The binder in this study covered a largely hydrophobic surface of a lipid A deacylase from Variovorax. That surface combined a helical stretch near the target's N-terminus with a neighboring patch of strands and loops. Every structure and binding effect described here came from a prediction model, so each is a reasonable guess rather than a measurement.

Target sequence: MSNALSSPNFSAPWRRSLKAATWLCLGLCLSHAGDTAAQAFAPPDSAFVQAGSSHGTRTLTVGLSWDLPYRWQLGPGELSSYLEASYAYWQIQSADRSGLSHLSQLALVPVLRYRPADGASPWFFETGLGVTATSSVYKTRQKSFSTSFNFSTHLAVGRSFGEQRRHEIALRLEHFSNAGIKHPNPGENFVQIRYARRF

Starting binder: GLSPEERRRLMRILRVIMDYLREMKEVLREMVEEEQERMRRGGSIRIALKILILRAFIHMVEFLMDITDYLMRQLQ

The two are predicted to dock like this:
Amino acid sequence: MSNALSSPNFSAPWRRSLKAATWLCLGLCLSHAGDTAAQAFAPPDSAFVQAGSSHGTRTLTVGLSWDLPYRWQLGPGELSSYLEASYAYWQIQSADRSGLSHLSQLALVPVLRYRPADGASPWFFETGLGVTATSSVYKTRQKSFSTSFNFSTHLAVGRSFGEQRRHEIALRLEHFSNAGIKHPNPGENFVQIRYARRF
Amino acid sequence: GLSPEERRRLMRILRVIMDYLREMKEVLREMVEEEQERMRRGGSIRIALKILILRAFIHMVEFLMDITDYLMRQLQ
């Protein structure tokens, strides 16, 4: 008797349902885009600095964040949203030389934040999905990107501290790739530590 | 660590997750191709935004696949 999990059988109804759900999610994203864009003209609500690393590439990032009005109760906690814009300096080990190369990155990333205990917890979890542009195409000893435009997504866990939860420290995992716009597209994953200060 | 039985069970779960992620990526690619064909017949900013968002979803699935693959390699 087979007792192992077998490979799923992907039927036509399953594929149609996935397409329908995807279009619904896309429609919801578009319905809120105007309000999100208007928020970026307000004064920022926080600033951050962050350092990251991936296989011989190191990054230093600074940025600003704007709280967005979209909030929800989700189980025992609160889901909130914000928009961040950042500049990053990337220091890259070149495969052709013992020297270093570098590039600059700009990013614009909407972020969802979850705080347990009805939003009262000092701990939070985040995920974001956004867009980036670099000053040149990213290349390392092992990898070669093909575009200066790339998507960004991340997962994070962090903790607020101090009066009014003004200070934040987070550990992040962030992924960059162009999602098949052009090849090669190997992607790159960074581990990052962020300090943020709310105004 | 994990017992040999726990390791095998987790590996089977991760393989199923990877199969779902691969299929999601393929379906999203089909959707992108359909919108690209519409763009070629008569482009608009709405079609361009749809393609951009669909590719953002592909990017997210690729990230999840990378995480899953990493976990599977740790169990081998």
């Amino acid at each position: 008797m087979s007792n192992a999990l077998s490979s799923p059988n992907f039927s036509a109804p399953w594929r149609r349902s996935l397409k329908a759900a995807t279009w619904l999610c896309l429609g919801l994203c578009l319905s809120h885009a105007g309000d999100t864009a208007a928020q970026a003209f307000a004064p920022p609500d926080s600033a951050f600095v962050q350092a990251g690393s991936s296989h011989g590439t190191r990054t230093l990032t600074v940025g600003l964040s704007w709280d967005l009005p979209y909030r929800w109760q989700l189980g025992p906690g609160e889901l909130s949203s914000y928009l961040e814009a950042s500049y990053a300096y990337w220091q890259i080990q070149s495969a052709d030389r013992s020297g270093l190369s570098h590039l600059s990155q700009l990013a614009l990333v909407p972020v969802l934040r979850y705080r347990p205990a009805d939003g009262a917890s000092p701990w939070f979890f985040e995920t974001g999905l956004g867009v980036t542009a670099t000053s040149s195409v990213y290349k390392t000893r092992q990898k070669s990107f093909s575009t200066s435009f790339n998507f960004s997504t991340h997962l994070a866990v962090g903790r607020s501290f101090g009066e009014q939860r003004r200070h934040e420290i987070a550990l992040r995992l962030e992924h960059f790739s162009n999602a098949g716009i052009k090849h090669p597209n190997p992607g790159e994953n960074f581990v990052q530590i962020r300090y943020a200060r709310r105004f | 660590g994990l017992s040999p039985e726990e390791r095998r069970r987790l590996m089977r779960i991760l393989r199923v997750i990877m199969d779902y992620l691969r299929e999601m990526k393929e379906v999203l690619r089909e959707m992108v191709e359909e919108e690209q064909e519409r763009m070629r017949r008569g482009g608009s900013i709405r079609i361009a935004l749809k393609i951009l968002i669909l590719r953002a979803f592909i990017h997210m699935v690729e990230f999840l696949m990378d995480i899953t693959d990493y976990l599977m390699r740790q169990l081998q």

The binder's first helix ran along the target from P8 to W23, meeting the positive charges of R15 and K19 on the way. Its second helix bridged the target's L26 and L30 and the strand residues around F151 and H175. Mutations always refer to the binder, and each variant was built on and compared with the current lead, initially the starting design.

## Variant 1: both helices

E23N, E35K, L54M and F63L together ranked far worse. The model could not place this binder confidently, so its new contacts were unknown. In the lead, E23 formed a salt bridge with target R15, E35 and L54 rested on the target helix, and F63 lay across the strands. No single mutation could be blamed.

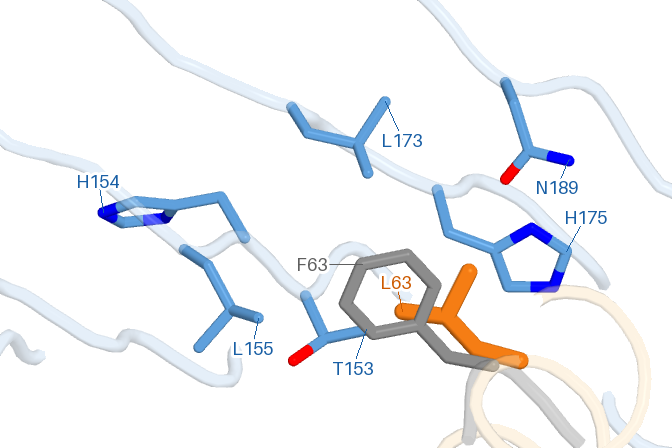
F63L, laid onto the earlier design's pose near target T153, L155, L173 and H175, with the old side chain gray, the new one orange and target residues blue. These views use one predicted model apiece and draw its polar contacts as dashes; only those that persist from model to model count as bonds in the text.

## Variant 2: two positive charges

K50Q with R55M was predicted to stabilize the complex and became the current lead. Q50 kept the lysine's contacts with target W23 and L26. M55 still touched target F151 and I181, but gave up the arginine's hydrogen bonds to the backbone of A179 and G180. Neutral side chains may suit these greasy surroundings, although the two effects could not be separated.

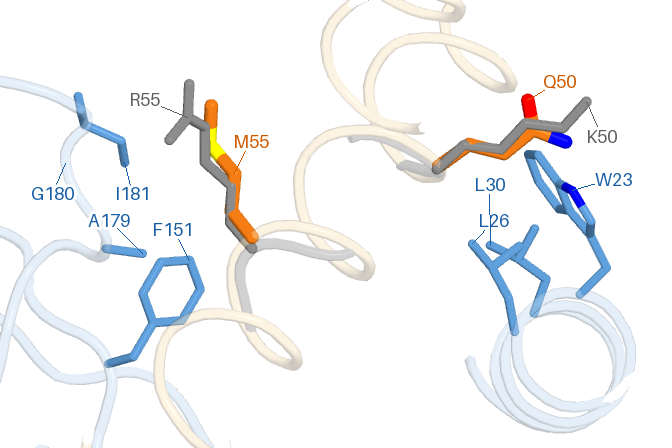
R55M and K50Q, with target W23, L26, F151 and I181.

## Variant 3: positions 30 and 55

Combining E30P and M55K gave a large predicted loss, with no reliable pose. The binder's E30 had paired with target R15 and K19. Proline removes that charge and tends to disrupt helices, while lysine would put a charge beside target F151 and I181. Either could have hurt.

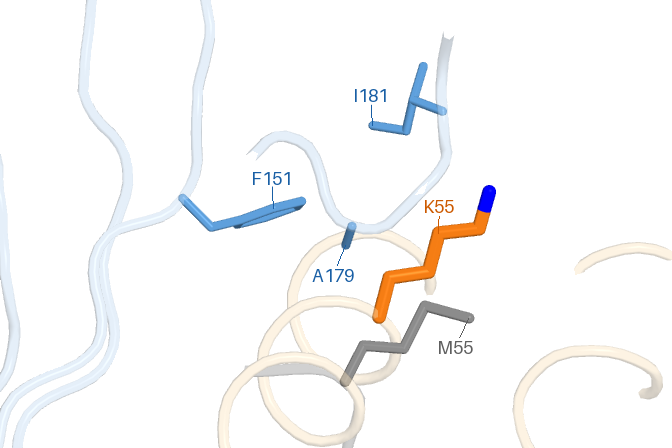
M55K beside target F151, A179 and I181.

## Variant 4: a charge reversal

E23R alone ranked lower. The arginine still lay against target F10 and W14, but the salt bridge to R15 was gone. Elsewhere, binder L28 picked up target T22, while binder Y20 and F57 lost target F10 and L129, respectively. Swapping an attraction for two neighboring positive charges plausibly explained the drop.

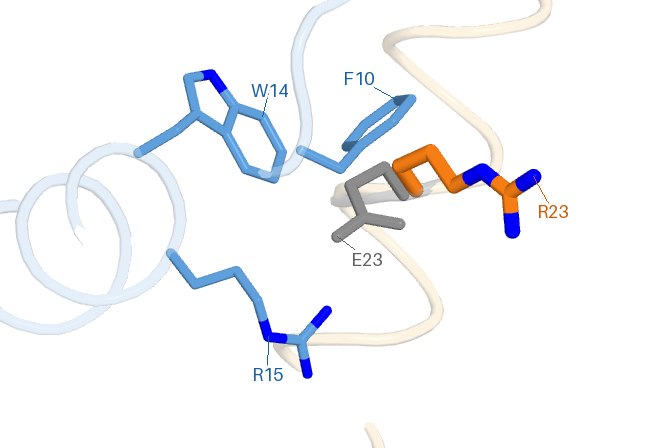
E23R with target F10, W14 and R15.

## Variant 5: charges and side-chain sizes

The set of E34K, E35T, A56V and F63A ranked far lower and yielded no trustworthy pose. Before, E34 grazed target K19, E35 touched W23, and A56 sat against target L129 and F151. Valine might have crowded that spot, and alanine at 63 would remove the ring covering the strands, but neither was tested alone.

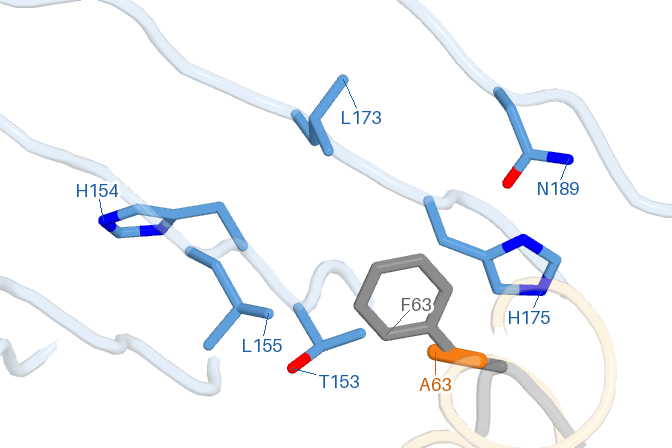
F63A near target T153, L155, L173 and H175.

## Variant 6: the helix ends and position 55

M39Q, G42R, R46L and M55Y brought a predicted gain, and all four were carried forward. Positions 39 and 42 had no consistent target contact before or after, and position 46 only brushed target L30 in both. Y55 kept target F151 and I181 and added A179. A flat aromatic ring could fill that space well, though the other mutations may have contributed.

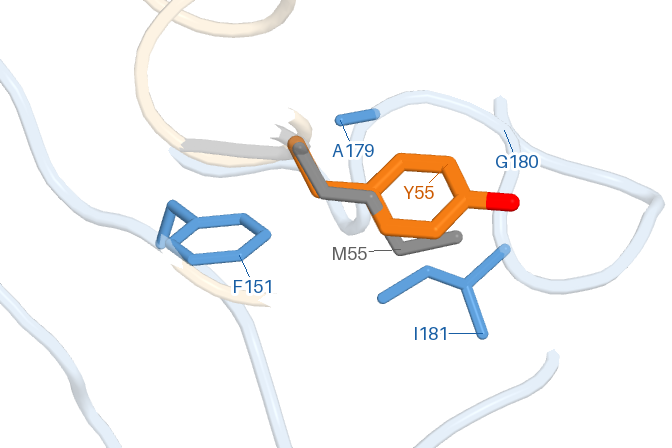
M55Y among target F151, A179, G180 and I181.

## Variant 7: position 52

L52F left the ranking essentially unchanged and was not kept. Phenylalanine retained leucine's contacts with target F149 and F151 and also reached V131. This site appeared to accept either hydrophobic residue without rewarding the extra bulk.

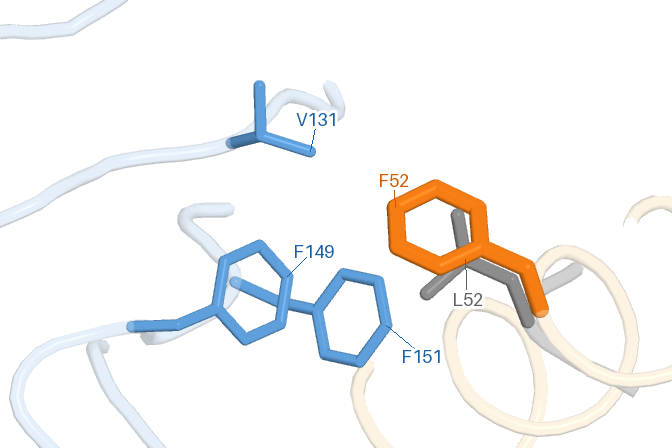
L52F with target V131, F149 and F151.

## Variant 8: positions 23 and 55

With E23F and Y55R, the binder was predicted to bind far more weakly. F23 touched target F10, W14, R15 and L18 but could not form the salt bridge, and binder E26 paired with R15 instead. R55 traded packing on target A179 for a hydrogen bond to its backbone. The binder's D19, Y20 and F57 also lost contacts with target P8, W14 and C25, respectively. The new interactions apparently did not compensate for those surrendered.

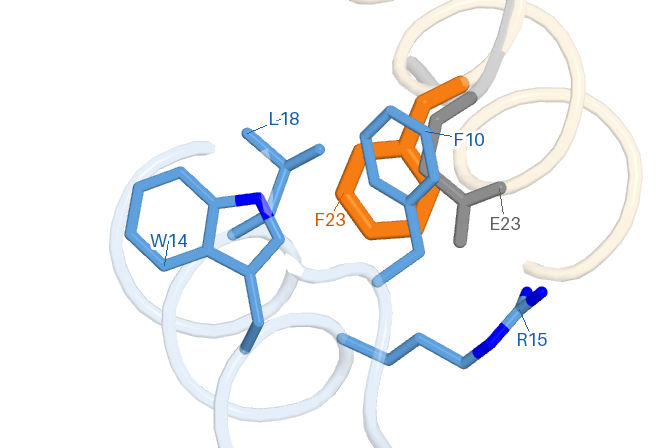
E23F with target F10, W14, R15 and L18.

## Variant 9: an isomer swap

I53L ranked about level with the current lead, which stayed in place. Leucine touched target L26 and L30, as isoleucine had, and added C29. Both offer a similar amount of hydrocarbon, which probably mattered more here than where the side chain branched.

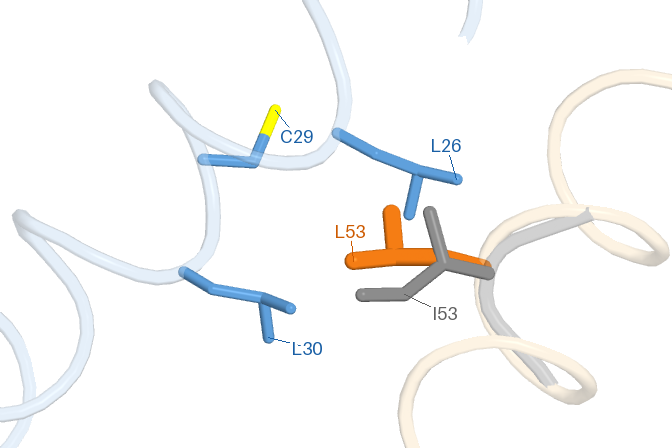
I53L against target L26, C29 and L30.

## Variant 10: positions 10 and 53 to 55

L10I, I53Q, L54T and Y55R were predicted to destabilize the complex severely, and the pose became uncertain. Binder L10 had made no lasting contact. However, I53 and L54 had covered target L26, and Y55 had rested on target F151, A179 and I181. Making this whole stretch more polar likely weakened its hydrophobic packing.

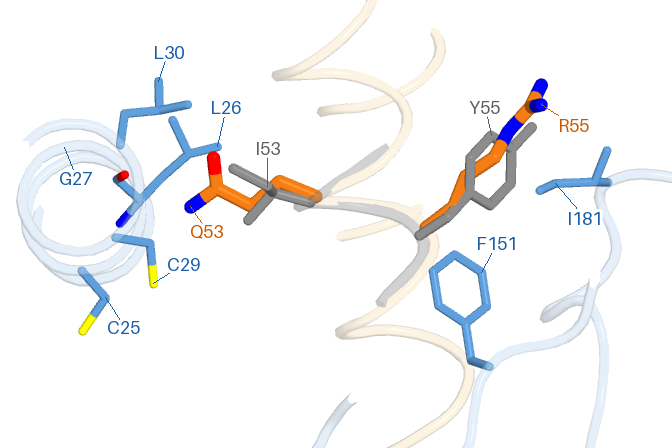
I53Q and Y55R, laid onto the earlier design's pose near target L26, L30, F151 and I181.

## Variant 11: position 50

Q50R made no real difference to the ranking, so glutamine remained. Both residues lay on target W23 and L26, presumably through the hydrocarbon part of the side chain. Since a positive charge was tolerated here, removing one at this position may not have been what helped variant 2.

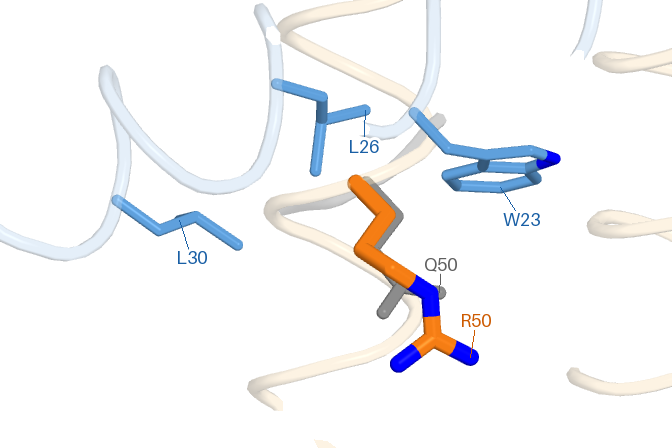
Q50R beside target W23, L26 and L30.

## Variant 12: position 65

M65E was predicted to bind more tightly and became the current lead. Neither methionine nor glutamate made steady contact with the target, but the nearby binder residue E62 gained a hydrogen bond to target N185. The effect may have been indirect, and the contacts did not show how it arose.

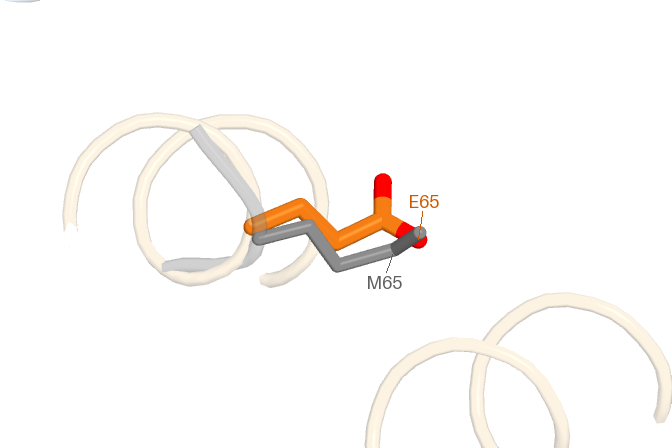
M65E, with no target residue close enough to be drawn.

## Variant 13: the first helix and position 63

R15A, V27T, L28F and F63Q ranked much lower as a group. Binder position 15 stayed clear of the interface. T27 kept target L18 and K19 but lost target R15, while F28 added L18 to its contact with T22. Q63 hydrogen-bonded to target T153 and the L173 backbone, yet no longer packed against H154, L155 or L173. Trading that nonpolar cover for hydrogen bonds was one plausible cost.

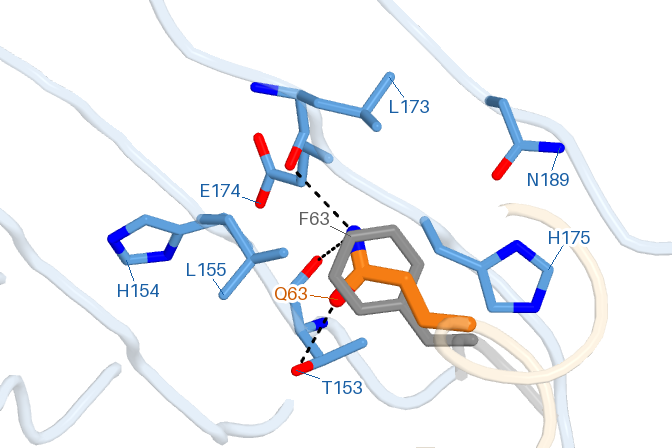
F63Q with target T153, L155, L173 and H175.

## Variant 14: one shorter, one larger

The pair E34D and Y55W produced a predicted loss. In the lead, E34 formed a salt bridge with target K19, which the shorter aspartate failed to keep. W55 touched the same target residues as tyrosine: F151, A179 and I181. The missing bridge was the visible change, but a poorer fit of the larger ring could not be excluded.

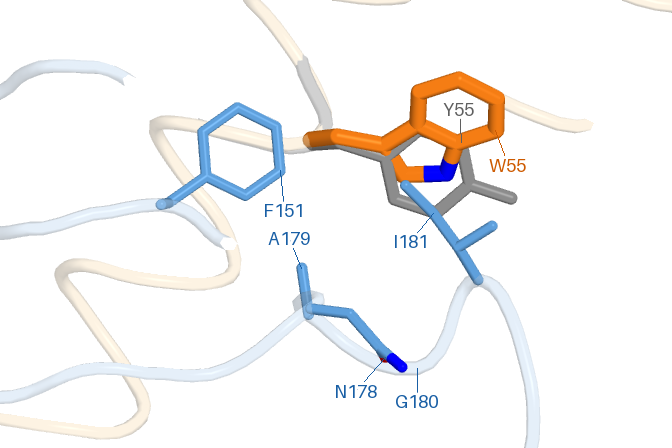
Y55W near target F151, A179 and I181.

## Variant 15: positions 30 and 66

E30P with D66E ranked far worse. E66 preserved the aspartate's hydrogen bond to target N189, whereas P30 lost the salt bridges to target R15 and K19. Binder E23 also lost its bridge, and Y20 slipped off target P8 and W14. Binder L28, L49 and Q50 gained contacts along the target helix. The pattern suggested that proline disturbed the first helix, although it was never tried alone.

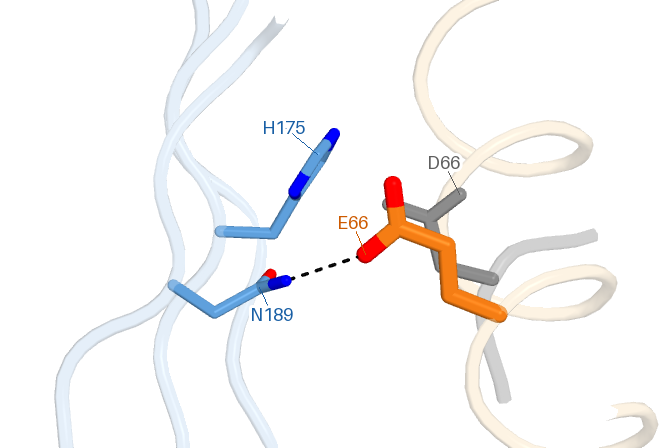
D66E with target H175 and N189.

## Variant 16: two phenylalanines

F57Y and F63K led to a large predicted loss, and the model found no convincing placement. F57 had nestled against target T22, C25, L26 and C29, while F63 covered the strands. Adding a hydroxyl at one site and a charge at the other could have made both costlier to bury.

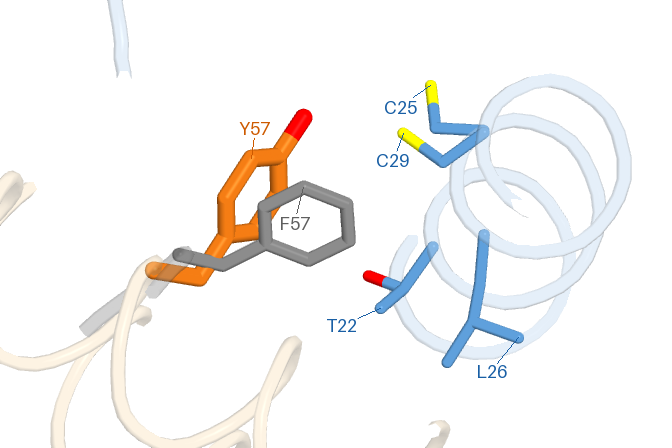
F57Y, laid onto the earlier design's pose near target T22, C25, L26 and C29.

## Variant 17: position 63

F63L on its own was predicted to bind much more weakly. Leucine still reached target T153, L155, L173 and H175, losing only H154. So large a penalty for a modest contact change suggested that hydrophobicity alone was insufficient, and that the ring's breadth and flatness mattered. This also fit the poor ranking of every other variant that replaced F63.

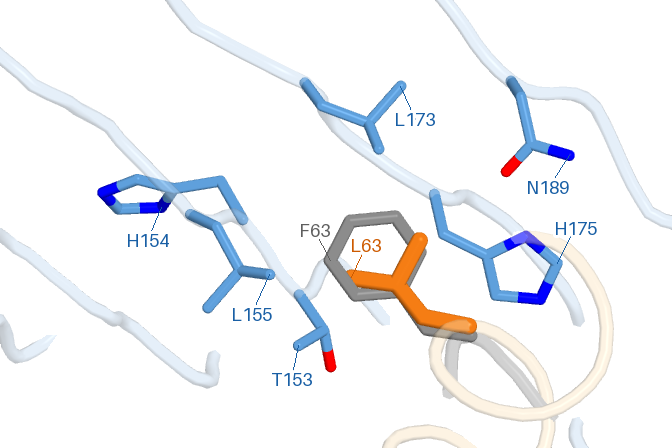
F63L against target T153, H154, L155, L173 and H175.

## Variant 18: positions 30 and 54 to 56

Together, E30Q, L54M, Y55R and A56S ranked far below the current lead, without a dependable pose. Glutamine removed the charge that had paired with target R15 and K19, and methionine altered the side chain resting on L26. Arginine and serine brought polar groups to positions facing target F151. Their individual effects remained unresolved.

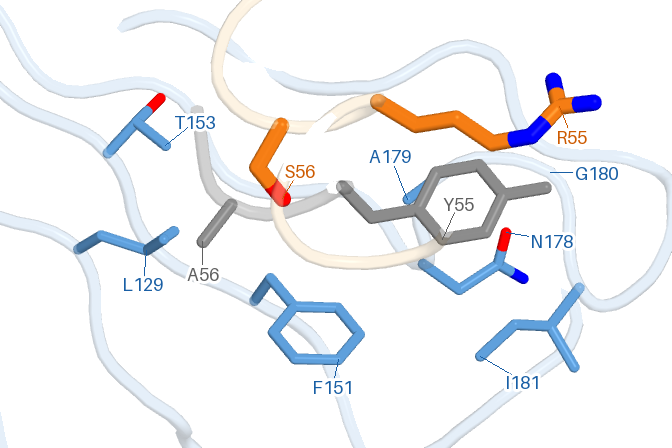
Y55R and A56S near target L129, F151, A179 and I181.

## The resulting design

Variant 12 was the best overall. It carried M39Q, G42R, R46L, K50Q, R55Y and M65E, ranked far better than the start, and had a confidently predicted interface.

Final binder: GLSPEERRRLMRILRVIMDYLREMKEVLREMVEEEQERQRRRGSILIALQILILYAFIHMVEFLEDITDYLMRQLQ

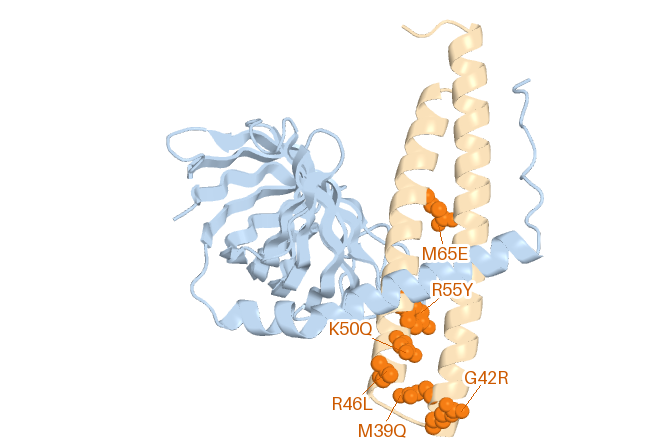
The whole final complex, with the target pale blue, the binder pale orange and side chains that differ from the start as orange spheres.

## What this target wants

On the binder's first helix, the predictions favored glutamates at 23, 30 and 34, facing the target's R15 and K19. The evidence was clearest at 23, where reversing the charge alone ranked worse. Binder Y20, V27 and M31 supplied packing alongside them.

On the second helix, the predictions favored hydrophobic side chains: I53, L54 and F57 against the target helix, and L52, a small A56 and especially the ring of F63 against the strands. Tyrosine at 55 was preferred, though only ever tested with other mutations. Binder H59, E62 and D66 provided modelled hydrogen bonds around target H175, S177 and N189. Positions 50, 52 and 53 tolerated the single swaps tried, and glutamate was favored at 65 despite making no steady contact.

The predictions argued most directly against replacing F63, even with leucine, and against arginine at 23. Less conclusively, they disfavored proline at 30, a shorter acid at 34, and added polarity in the hydrophobic stretch from 53 to 57.